# Fitting an antibody to a bacterial response regulator

The site on this bacterial response regulator poses a mixed chemical problem. Acidic and basic side chains lie close together, beside nonpolar helix surface and exposed loop backbone. An antibody covering it must accommodate both charges and compensate polar groups for the water they lose.

Target sequence: MKALRVLVIEDDAVIGLLLGEMLVEMGHDMCAIAATETAAVIAAGRYDPDLMIVDARLGEGSGLSAVEEIRRTGPIPHLFVSGDASRVRALRPKAVVLQKPFREAELVRAIQRVLDAAVAA

Starting antibody Fv: VH: EVQLVESGGGLVKPGGSLRLSCAASGFTFSDYQMHWVRQTPEKRLEWVATISRSGGRTYFPDSVKGRFTISRDNAKNSLYLQMNSLRAEDTAVYYCARPYSSSRIGTQNGMDVWGQGTTVTVSS VL: DIVMTQTPLSLSVTPGQPASISCKSSQRVVFSDRNTLLNWYLQKPGQSPQLLIYYVSNRASGVPDRFSGSGSGTDFTLKISRVEAEDVGVYYCMQDLMAPYTFGGGTKVEIK

Folding the sequences together gives this model.
């Protein structure tokens, strides 16, 4: 699999950096961490990510809302992380969602599911 | 050796359509976002469109949104601009442009390589 | 939309003398990583624009060090320490922080 440029949308910088470390171990690059909806929109345009990993809840705003705004420019592969995956799936039935806490192997499978769905579309 | 070559410009009446092409060579085309920029007769530069590396995301200013479509064919190293419902204010020299990248992470800034431009004239 | 305003509109310079061009943005063009997304271009007569400066002050490859950029926030300056005949053309500033990406109106530099 080609190395991915990954945008992490997460307001907790420690969690964002931990995700970055997992991504490097998978052979991917975290191109940015964005803590807000506005920063996420700018980063998506500036870094042209292949994939977004999105915390469904942000301190100021919503990961779901950030993805909706970014997708106005076109589709982009993404997955959500949430402490309440059932709630995210109720709002976005087709979304790939990881329930926190999760292990690296679960993140690997979720990324593959997102990429497989993008190819099929 | 890095080259961008535009084609497809011409004279068209208001309400008409044109399709511009840009042929890329000398670099890995699929690694770059690509832009269209136009220069008006008054010599103003206006950003017209941007397309992601995969072609999946596109960006437009309000002045052309809904009328112009940008696309790419990475297998053919080609970039396209479909212009519909053309207006007199769309008269310009149209350039395709490749971003400057100074970092391995792919921060793509500015516009480093420009084609020679192709002229679009919209006039009755 | 972020409006980019350049002054002066034109400059007539004796060869070997310095030149200075101002660009003001209607909003800050600084991203959260502290990078300022302000670029400068030169369009020589009969040519396409060429990138001169990115990130306010970084010279693009092959650009002579007589060109320098500075500024912060909303106020930016391009300086040419000693203008040469090959520096004739129109200079544009540009922001690429957020769409719509926008250019200044241009500053024409001529030799006296």
């Amino acid at each position: 699999m080609k190395a991915l440029r990954v945008l992490v949308i997460e307001d907790d910088a420690v969690i964002g950096l931990l995700l970055g470390e997992m991504l490097v171990e998978m052979g991917h690059d975290m191109c940015a961490i964005a803590a807000t909806e506005t920063a996420a929109v700018i980063a998506a345009g500036r870094y042209d990510p292949d994939l977004m990993i999105v915390d469904a809840r942000l301190g100021e705003g919503s990961g779901l809302s950030a993805v909706e705004e970014i997708r106005r420019t076109g589709p982009i592969p993404h997955l959500f992380v949430s402490g309440d995956a059932s709630r995210v799936r109720a709002l976005r039935p087709k979304a790939v969602v990881l329930q926190k806490p999760f292990r690296e192997a679960e993140l690997v499978r979720a990324i593959q599911r997102v990429l497989d769905a993008a190819v099929a579309a | 050796e890095v080259q961008l070559v535009e084609s497809g410009g011409g004279l068209v009446k208001p309400g008409g359509s044109l399709r511009l092409s840009c042929a890329a060579s000398g670099f890995t085309f699929s690694d770059y976002q690509m832009h269209w920029v136009r220069q008006t007769p008054e010599k103003r530069l206006e950003w017209v469109a941007t397309i992601s590396r995969s072609g999946g995301r596109t960006y437009f200013p309000d002045s052309v949104k809904g009328r112009f479509t940008i696309s790419r064919d990475n297998a053919k190293n080609s970039l396209y601009l479909q212009m519909n419902s053309l207006r007199a204010e769309d008269t310009a020299v149209y350039y395709c442009a490749r971003p400057y990248s100074s970092s391995r992470i792919g921060t793509q800034n500015g516009m480093d390589v420009w084609g020679q431009g192709t002229t679009v004239t919209v006039s009755s | 939309d972020i409006v980019m305003t350049q002054t002066p509109l034109s400059l007539s310079v004796t060869p070997g003398q310095p030149a200075s061009i101002s660009c003001k943005s209607s909003q800050r063009v600084v991203f959260s990583d502290r990078n300022t997304l302000l670029n400068w271009y030169l369009q020589k007569p009969g040519q396409s624009p060429q990138l001169l400066i990115y990130y306010v002050s970084n010279r693009a490859s092959g650009v002579p060090d007589r060109f320098s950029g500075s500024g912060s926030g909303t106020d930016f300056t391009l300086k040419i320490s000693r203008v040469e005949a090959e520096d004739v053309g129109v200079y544009y500033c540009m922001q690429d922080l957020m769409a719509p990406y926008t250019f200044g109106g241009g500053t024409k530099v001529e030799i006296k």

Antibody residues are marked heavy or light and numbered sequentially along each chain, not by an antibody scheme. All structures and binding effects here are computed, not measured in a laboratory.

## 1. Light Phe31→Arg

What happens when a charged side chain replaces this CDR-L1 ring?

Prediction: Predicted binding is far weaker than for the starting design, which remains the running best. Light Phe31 rests against target Ile42 and Ala43, a nonpolar helix patch that probably suits arginine poorly. The variant cannot be placed reliably, so its contacts are unknown.

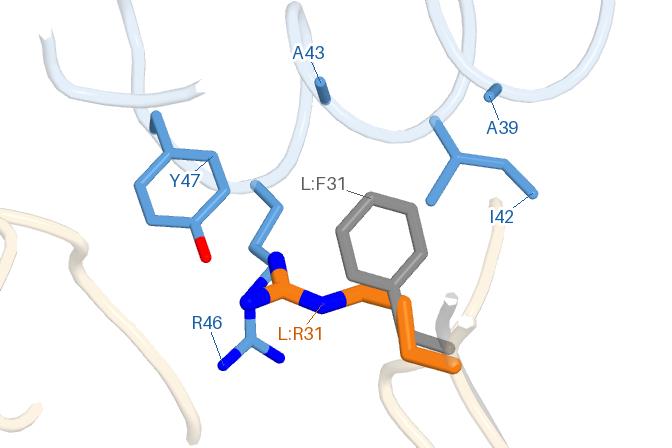
Light Phe31→Arg is overlaid on the earlier pose, with the old side chain gray, the new one orange and target residues, including Ile42 and Ala43, blue. In every panel, a dashed line is a polar contact in that particular model; the text follows the consensus of the predictions, so the two can differ.

## 2. Heavy Gly56→Tyr

How does a large side chain fare at this CDR-H2 glycine?

Prediction: The mutation is predicted to be tolerated, without clear benefit, and is not kept. Glycine only grazes target Thr73, Gly74 and Pro75, whereas tyrosine lies against Pro75. There seems to be room here, but little reward for filling it.

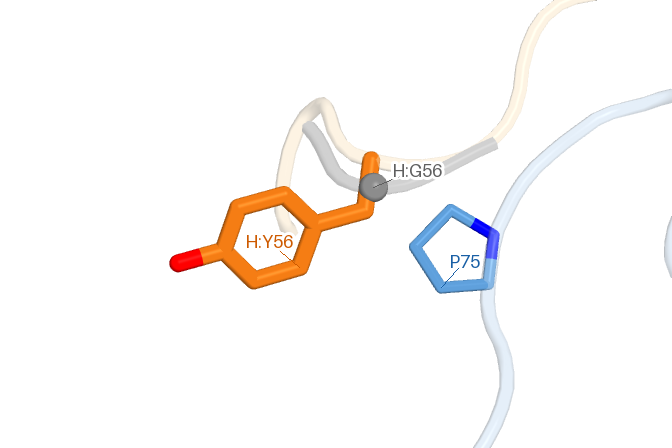
Heavy Gly56→Tyr is shown with target Pro75.

## 3. Heavy Tyr59→Gln

What follows from exchanging a CDR-H2 ring for a flexible amide?

Prediction: Predicted binding is improved, and this variant becomes the running best. Tyrosine contacts target Gly45 and Thr73, while glutamine keeps only Thr73. Elsewhere, the backbone of heavy Gln108 gains a hydrogen bond to target Arg46. The slimmer side chain may let the loops settle more favorably.

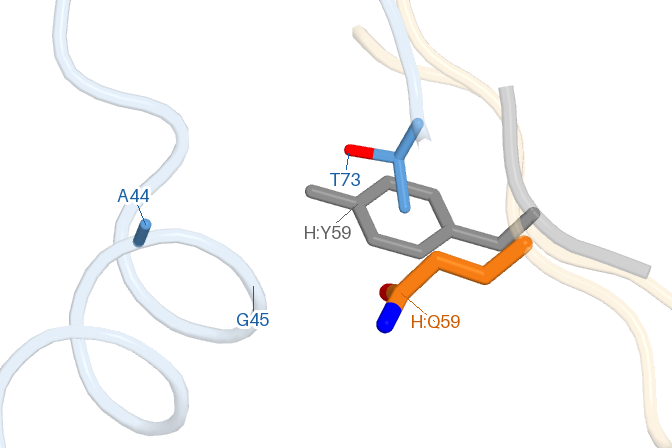
Heavy Tyr59→Gln is shown with target Ala44, Gly45 and Thr73.

## 4. Light Asp96→Gln

What is the effect of making this CDR-L3 residue neutral?

Prediction: Predicted binding is sharply reduced, so aspartate stays. It holds target Arg46 through a salt bridge and a hydrogen bond from its own backbone. Glutamine makes no lasting contact, and heavy Ile105 also leaves target Cys31. Charge pairing with target Arg46 appears to anchor the interface.

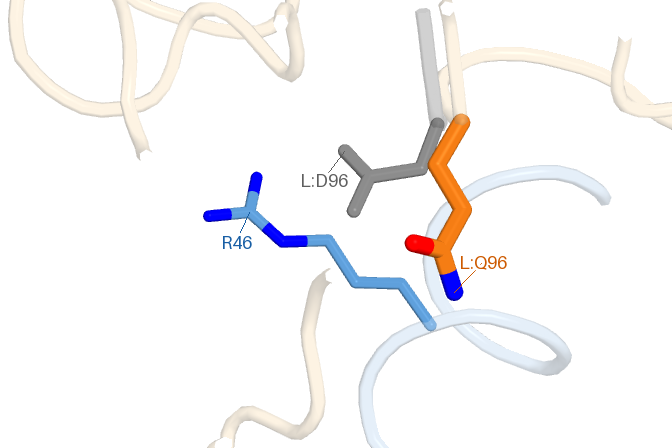
Light Asp96→Gln is shown with target Arg46.

## 5. Heavy Ile105→Asn / heavy Gly106→Trp / light Phe31→Val / light Leu37→Lys

How does the design respond when CDR-H3 and CDR-L1 change together?

Prediction: The variant badly underperforms the running best in silico and is dropped. Tryptophan reaches target Arg5, Asp29, Cys31 and Tyr47, where glycine only skimmed Arg5. However, asparagine loses isoleucine's backbone hydrogen bond to target Arg5 and its contact with Cys31. Valine gives up phenylalanine's hold on target Ala39, Ile42, Ala43 and Tyr47. Lysine, like leucine, touches target Arg46, but brings a like charge. These costs plausibly outweigh the added packing, though none is isolated.

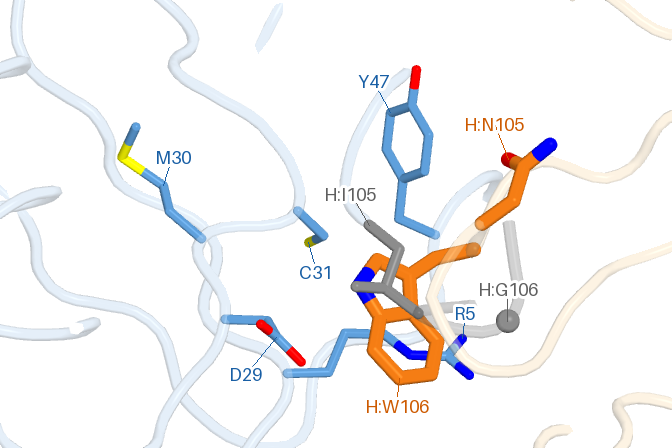
Heavy Ile105→Asn / heavy Gly106→Trp are shown with target Arg5, Asp29, Cys31 and Tyr47.

## 6. Heavy Ser52→Gly

Does removing this small CDR-H2 side chain matter?

Prediction: Predicted binding is essentially unchanged, and serine stays. Either residue only brushes target Asp48. Heavy Gln33 gains a hydrogen bond to the backbone of target Arg46, while heavy Arg57 and Ile105 lose packing against target Thr73 and Cys31, respectively. These shifts may cancel.

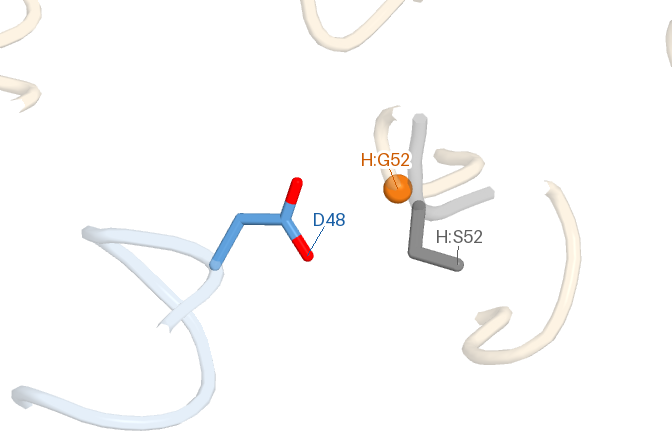
Heavy Ser52→Gly is shown with target Asp48.

## 7. Heavy Asn109→Glu

What does a negative charge do at this CDR-H3 position?

Prediction: The variant is about level with the running best in silico and is not adopted. Like asparagine, glutamate hardly reaches target Arg46, and no salt bridge forms. Mere proximity of opposite charges is apparently not enough.

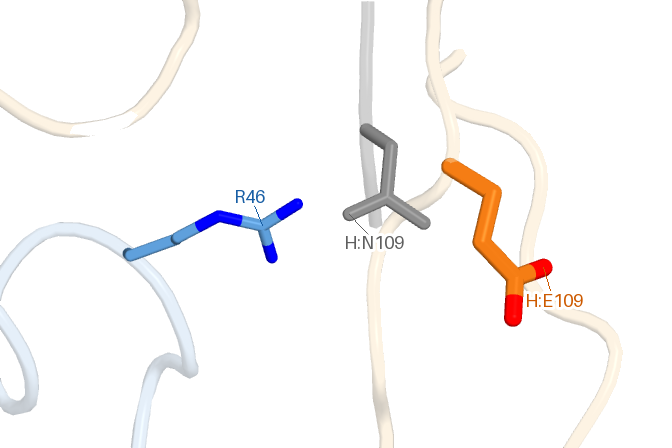
Heavy Asn109→Glu is shown with target Arg46.

## 8. Heavy Gln33→Arg

And what does a positive charge do in CDR-H1?

Prediction: It is predicted to be tolerated but no better, so glutamine remains. Glutamine sits against target Asp48, whereas arginine only skirts target Gly45, Arg46 and Asp48. Heavy Arg57 also loses packing against target Thr73. The longer side chain seems poorly placed to pair with the acid.

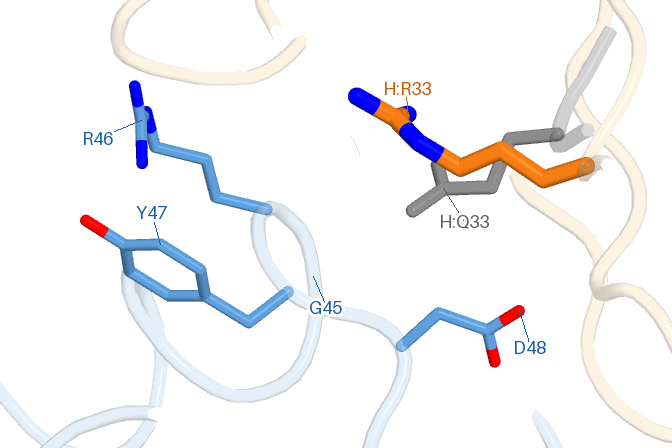
Heavy Gln33→Arg is shown with target Gly45, Arg46 and Asp48.

## 9. Heavy Arg53→Tyr

How does tyrosine compare with arginine at this CDR-H2 position?

Prediction: Predicted binding is much weaker, and arginine is retained. Although close to the like charge of target Arg5, it forms salt bridges with target Asp48 and Asp50. Tyrosine still hydrogen-bonds to both but cannot pair with their charges, which probably matters more than relieving repulsion. Heavy Gln33 and Ile105 also lose packing against target Asp48 and Cys31, respectively.

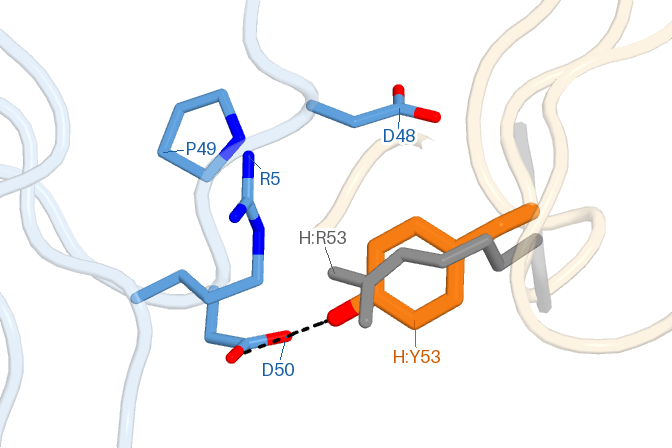
Heavy Arg53→Tyr is shown with target Arg5, Asp48 and Asp50.

## 10. Light Asn35→Trp

What comes of enlarging this CDR-L1 residue?

Prediction: The mutation is predicted to be damaging and is discarded. Neither residue contacts the target consistently, so direct contacts do not explain the result. The backbone hydrogen bond from heavy Gln108 to target Arg46 disappears, suggesting an indirect effect.

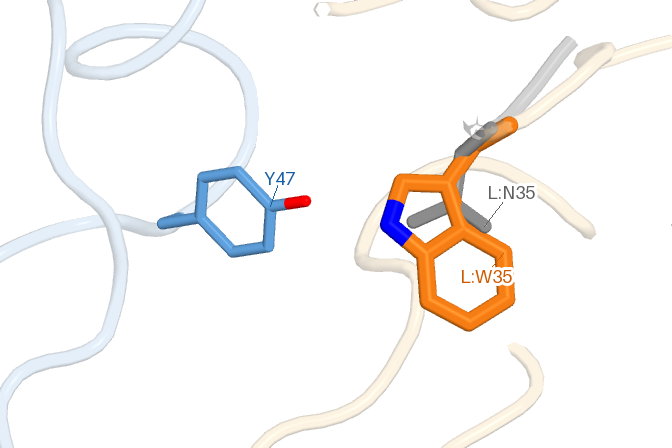
Light Asn35→Trp is shown with target Tyr47.

## 11. Heavy Arg57→Asp / heavy Ile105→Leu / heavy Gln108→Asp / light Ser32→Tyr

How does this more acidic combination across CDR-H2, CDR-H3 and CDR-L1 fare?

Prediction: Predicted binding is greatly reduced, and the running best stands. Beforehand, heavy Arg57 hydrogen-bonds to target Ala44 and Thr73 and lies along target residues 73 to 76. The backbones of heavy Ile105 and Gln108 bond to target Arg5 and Arg46, respectively, while light Ser32 grazes target Ile33. Shortening heavy Arg57 and reversing its charge is a plausible cause, but the variant has no dependable modelled arrangement, and no mutation is tested alone.

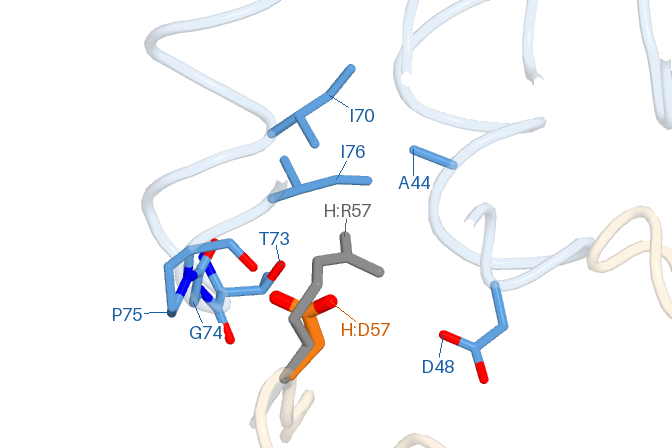
Heavy Arg57→Asp is overlaid on the earlier pose with target residues including Ala44, Thr73, Gly74, Pro75 and Ile76.

## 12. Heavy Ile105→Pro

What happens when proline enters CDR-H3 here?

Prediction: Predicted binding is stronger, giving a new running best. Proline keeps the backbone hydrogen bond to target Arg5 but loses isoleucine's contact with target Cys31, and heavy Arg53 stops packing against target Arg5. Contacts alone do not explain the gain. Proline restricts backbone rotation and may hold the loop in a suitable shape.

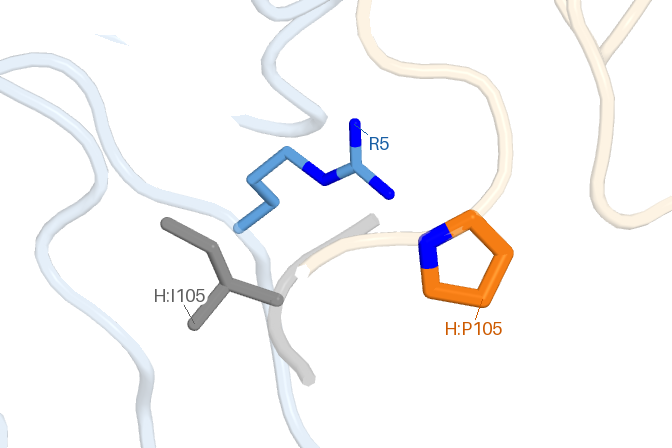
Heavy Ile105→Pro is shown with target Arg5, the earlier antibody overlaid on the new pose.

## 13. Heavy Gln33→Met / heavy Gln59→Tyr / light Val30→Asp / light Asp33→Asn

What results from restoring the CDR-H2 tyrosine alongside CDR-H1 and CDR-L1 mutations?

Prediction: The variant underperforms in silico and is set aside. Methionine keeps glutamine's contact with target Asp48 but loses its hydrogen bonds to the backbone of target Gly45 and Arg46. Light Asn33 loses aspartate's hydrogen bond to target Tyr47, and light position 30 stays disengaged. Heavy Tyr59 regains target Gly45, yet reverses the favorable mutation of variant 3. That reversal and the lost polar contacts may all contribute.

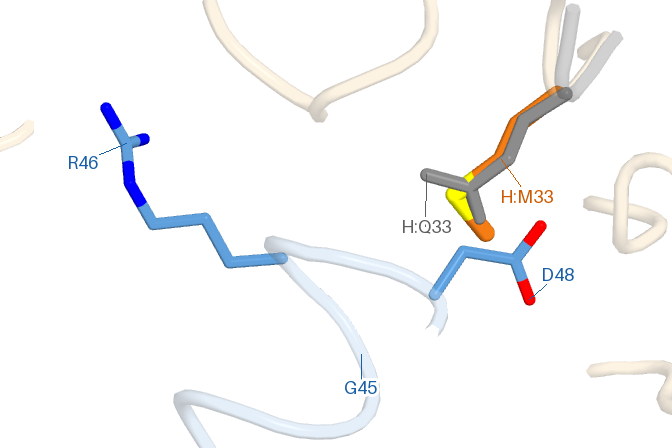
Heavy Gln33→Met is shown with target Gly45, Arg46 and Asp48.

## 14. Heavy Gly56→Leu / heavy Gln108→Glu / heavy Asn109→Ser / light Leu37→Phe

What do larger nonpolar residues in CDR-H2 and CDR-L1 do together with a more acidic CDR-H3?

Prediction: The combination is predicted to be advantageous and becomes the running best. Heavy Glu108 forms a salt bridge with target Arg5 and keeps a backbone hydrogen bond to target Arg46, though glutamine's other contacts there go. Light Phe37 extends leucine's packing on target Arg46 to Tyr47. Heavy Leu56 meets target Pro75, which glycine only grazed, and heavy Ser109 just reaches target Arg46.

Nearby, heavy Arg57 trades packing against target Thr73 for a hydrogen bond to the backbone of target Gly74. Heavy Arg53 and Pro105 now lean on target Arg5, the proline losing its hydrogen bond, and heavy Gln33 loses its bond to target Gly45. The new charge pair and aromatic packing are plausible contributors, but their shares cannot be separated.

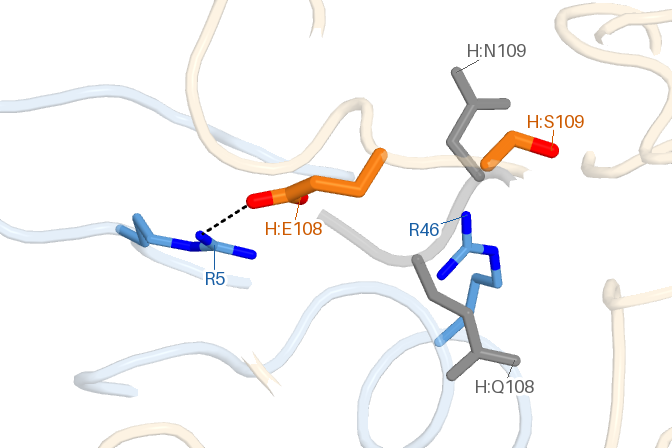
Heavy Gln108→Glu / heavy Asn109→Ser are shown with target Arg5 and Arg46, the earlier antibody overlaid on the new pose.

## 15. Heavy Leu56→Tyr / heavy Thr58→Arg / light Asn35→Leu / light Tyr101→Phe

How do these mutations in CDR-H2, CDR-L1 and CDR-L3 add up?

Prediction: Predicted binding is reduced, and none is kept. Heavy position 56 still meets target Pro75, heavy position 58 keeps its backbone bond with target Thr73, and light position 35 still brushes target Tyr47. Light Phe101 loses tyrosine's faint contact with target Gly45 and Arg46, while heavy Gln59 gains a hydrogen bond to the backbone of target Gly45. These small differences leave the decline unexplained.

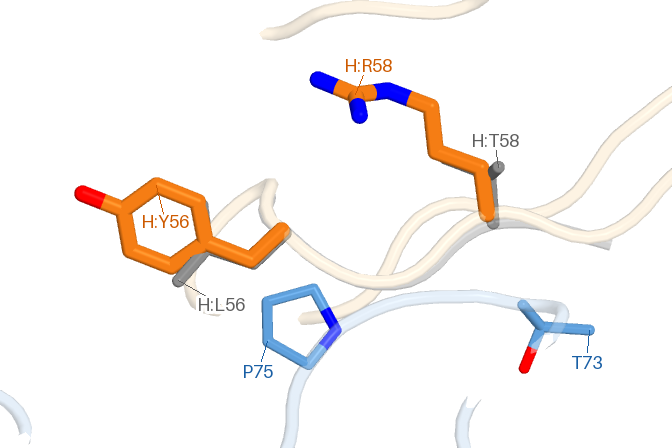
Heavy Leu56→Tyr / heavy Thr58→Arg are shown with target Thr73 and Pro75.

## What this target wants from a binder

Variant 14 is the overall best and far outperforms the starting antibody in silico, with a confidently modelled interface. It carries heavy Gly56→Leu / Tyr59→Gln / Ile105→Pro / Gln108→Glu / Asn109→Ser and light Leu37→Phe.

Final sequence: VH: EVQLVESGGGLVKPGGSLRLSCAASGFTFSDYQMHWVRQTPEKRLEWVATISRSGLRTQFPDSVKGRFTISRDNAKNSLYLQMNSLRAEDTAVYYCARPYSSSRPGTESGMDVWGQGTTVTVSS VL: DIVMTQTPLSLSVTPGQPASISCKSSQRVVFSDRNTFLNWYLQKPGQSPQLLIYYVSNRASGVPDRFSGSGSGTDFTLKISRVEAEDVGVYYCMQDLMAPYTFGGGTKVEIK

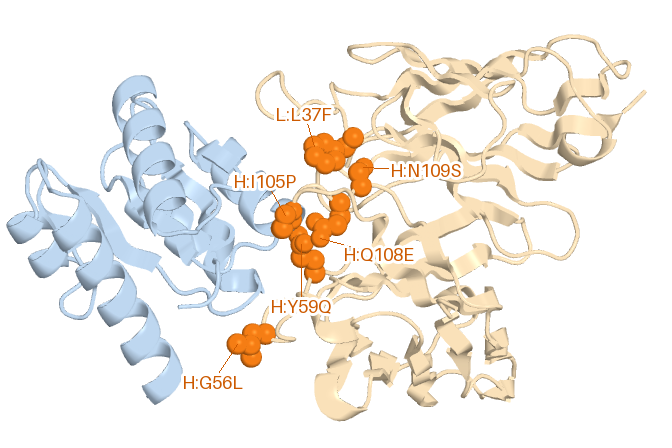
The final complex shows the target in pale blue, the antibody in pale orange and the side chains changed from the start as orange spheres.

The predictions favor well-placed charge pairs beside aromatic packing. Single mutations most strongly support a base at heavy 53 for target Asp48 and Asp50, an acid at light 96 for target Arg46, and phenylalanine at light 31 for the patch around target Ile42. They also favor glutamine at heavy 59 and proline at heavy 105, although neither adds a contact of its own.

Support comes only from combined mutations for arginine at heavy 57 along target residues 73 to 76, glutamate at heavy 108 facing target Arg5, and phenylalanine at light 37 against target Arg46 and Tyr47.

The predictions argue against neutralizing the anchoring charges, putting arginine on the nonpolar patch or placing tryptophan at light 35, and more tentatively against lysine beside target Arg46. Added charges that fall short of a partner, as at heavy 33 and 109, bring no predicted benefit.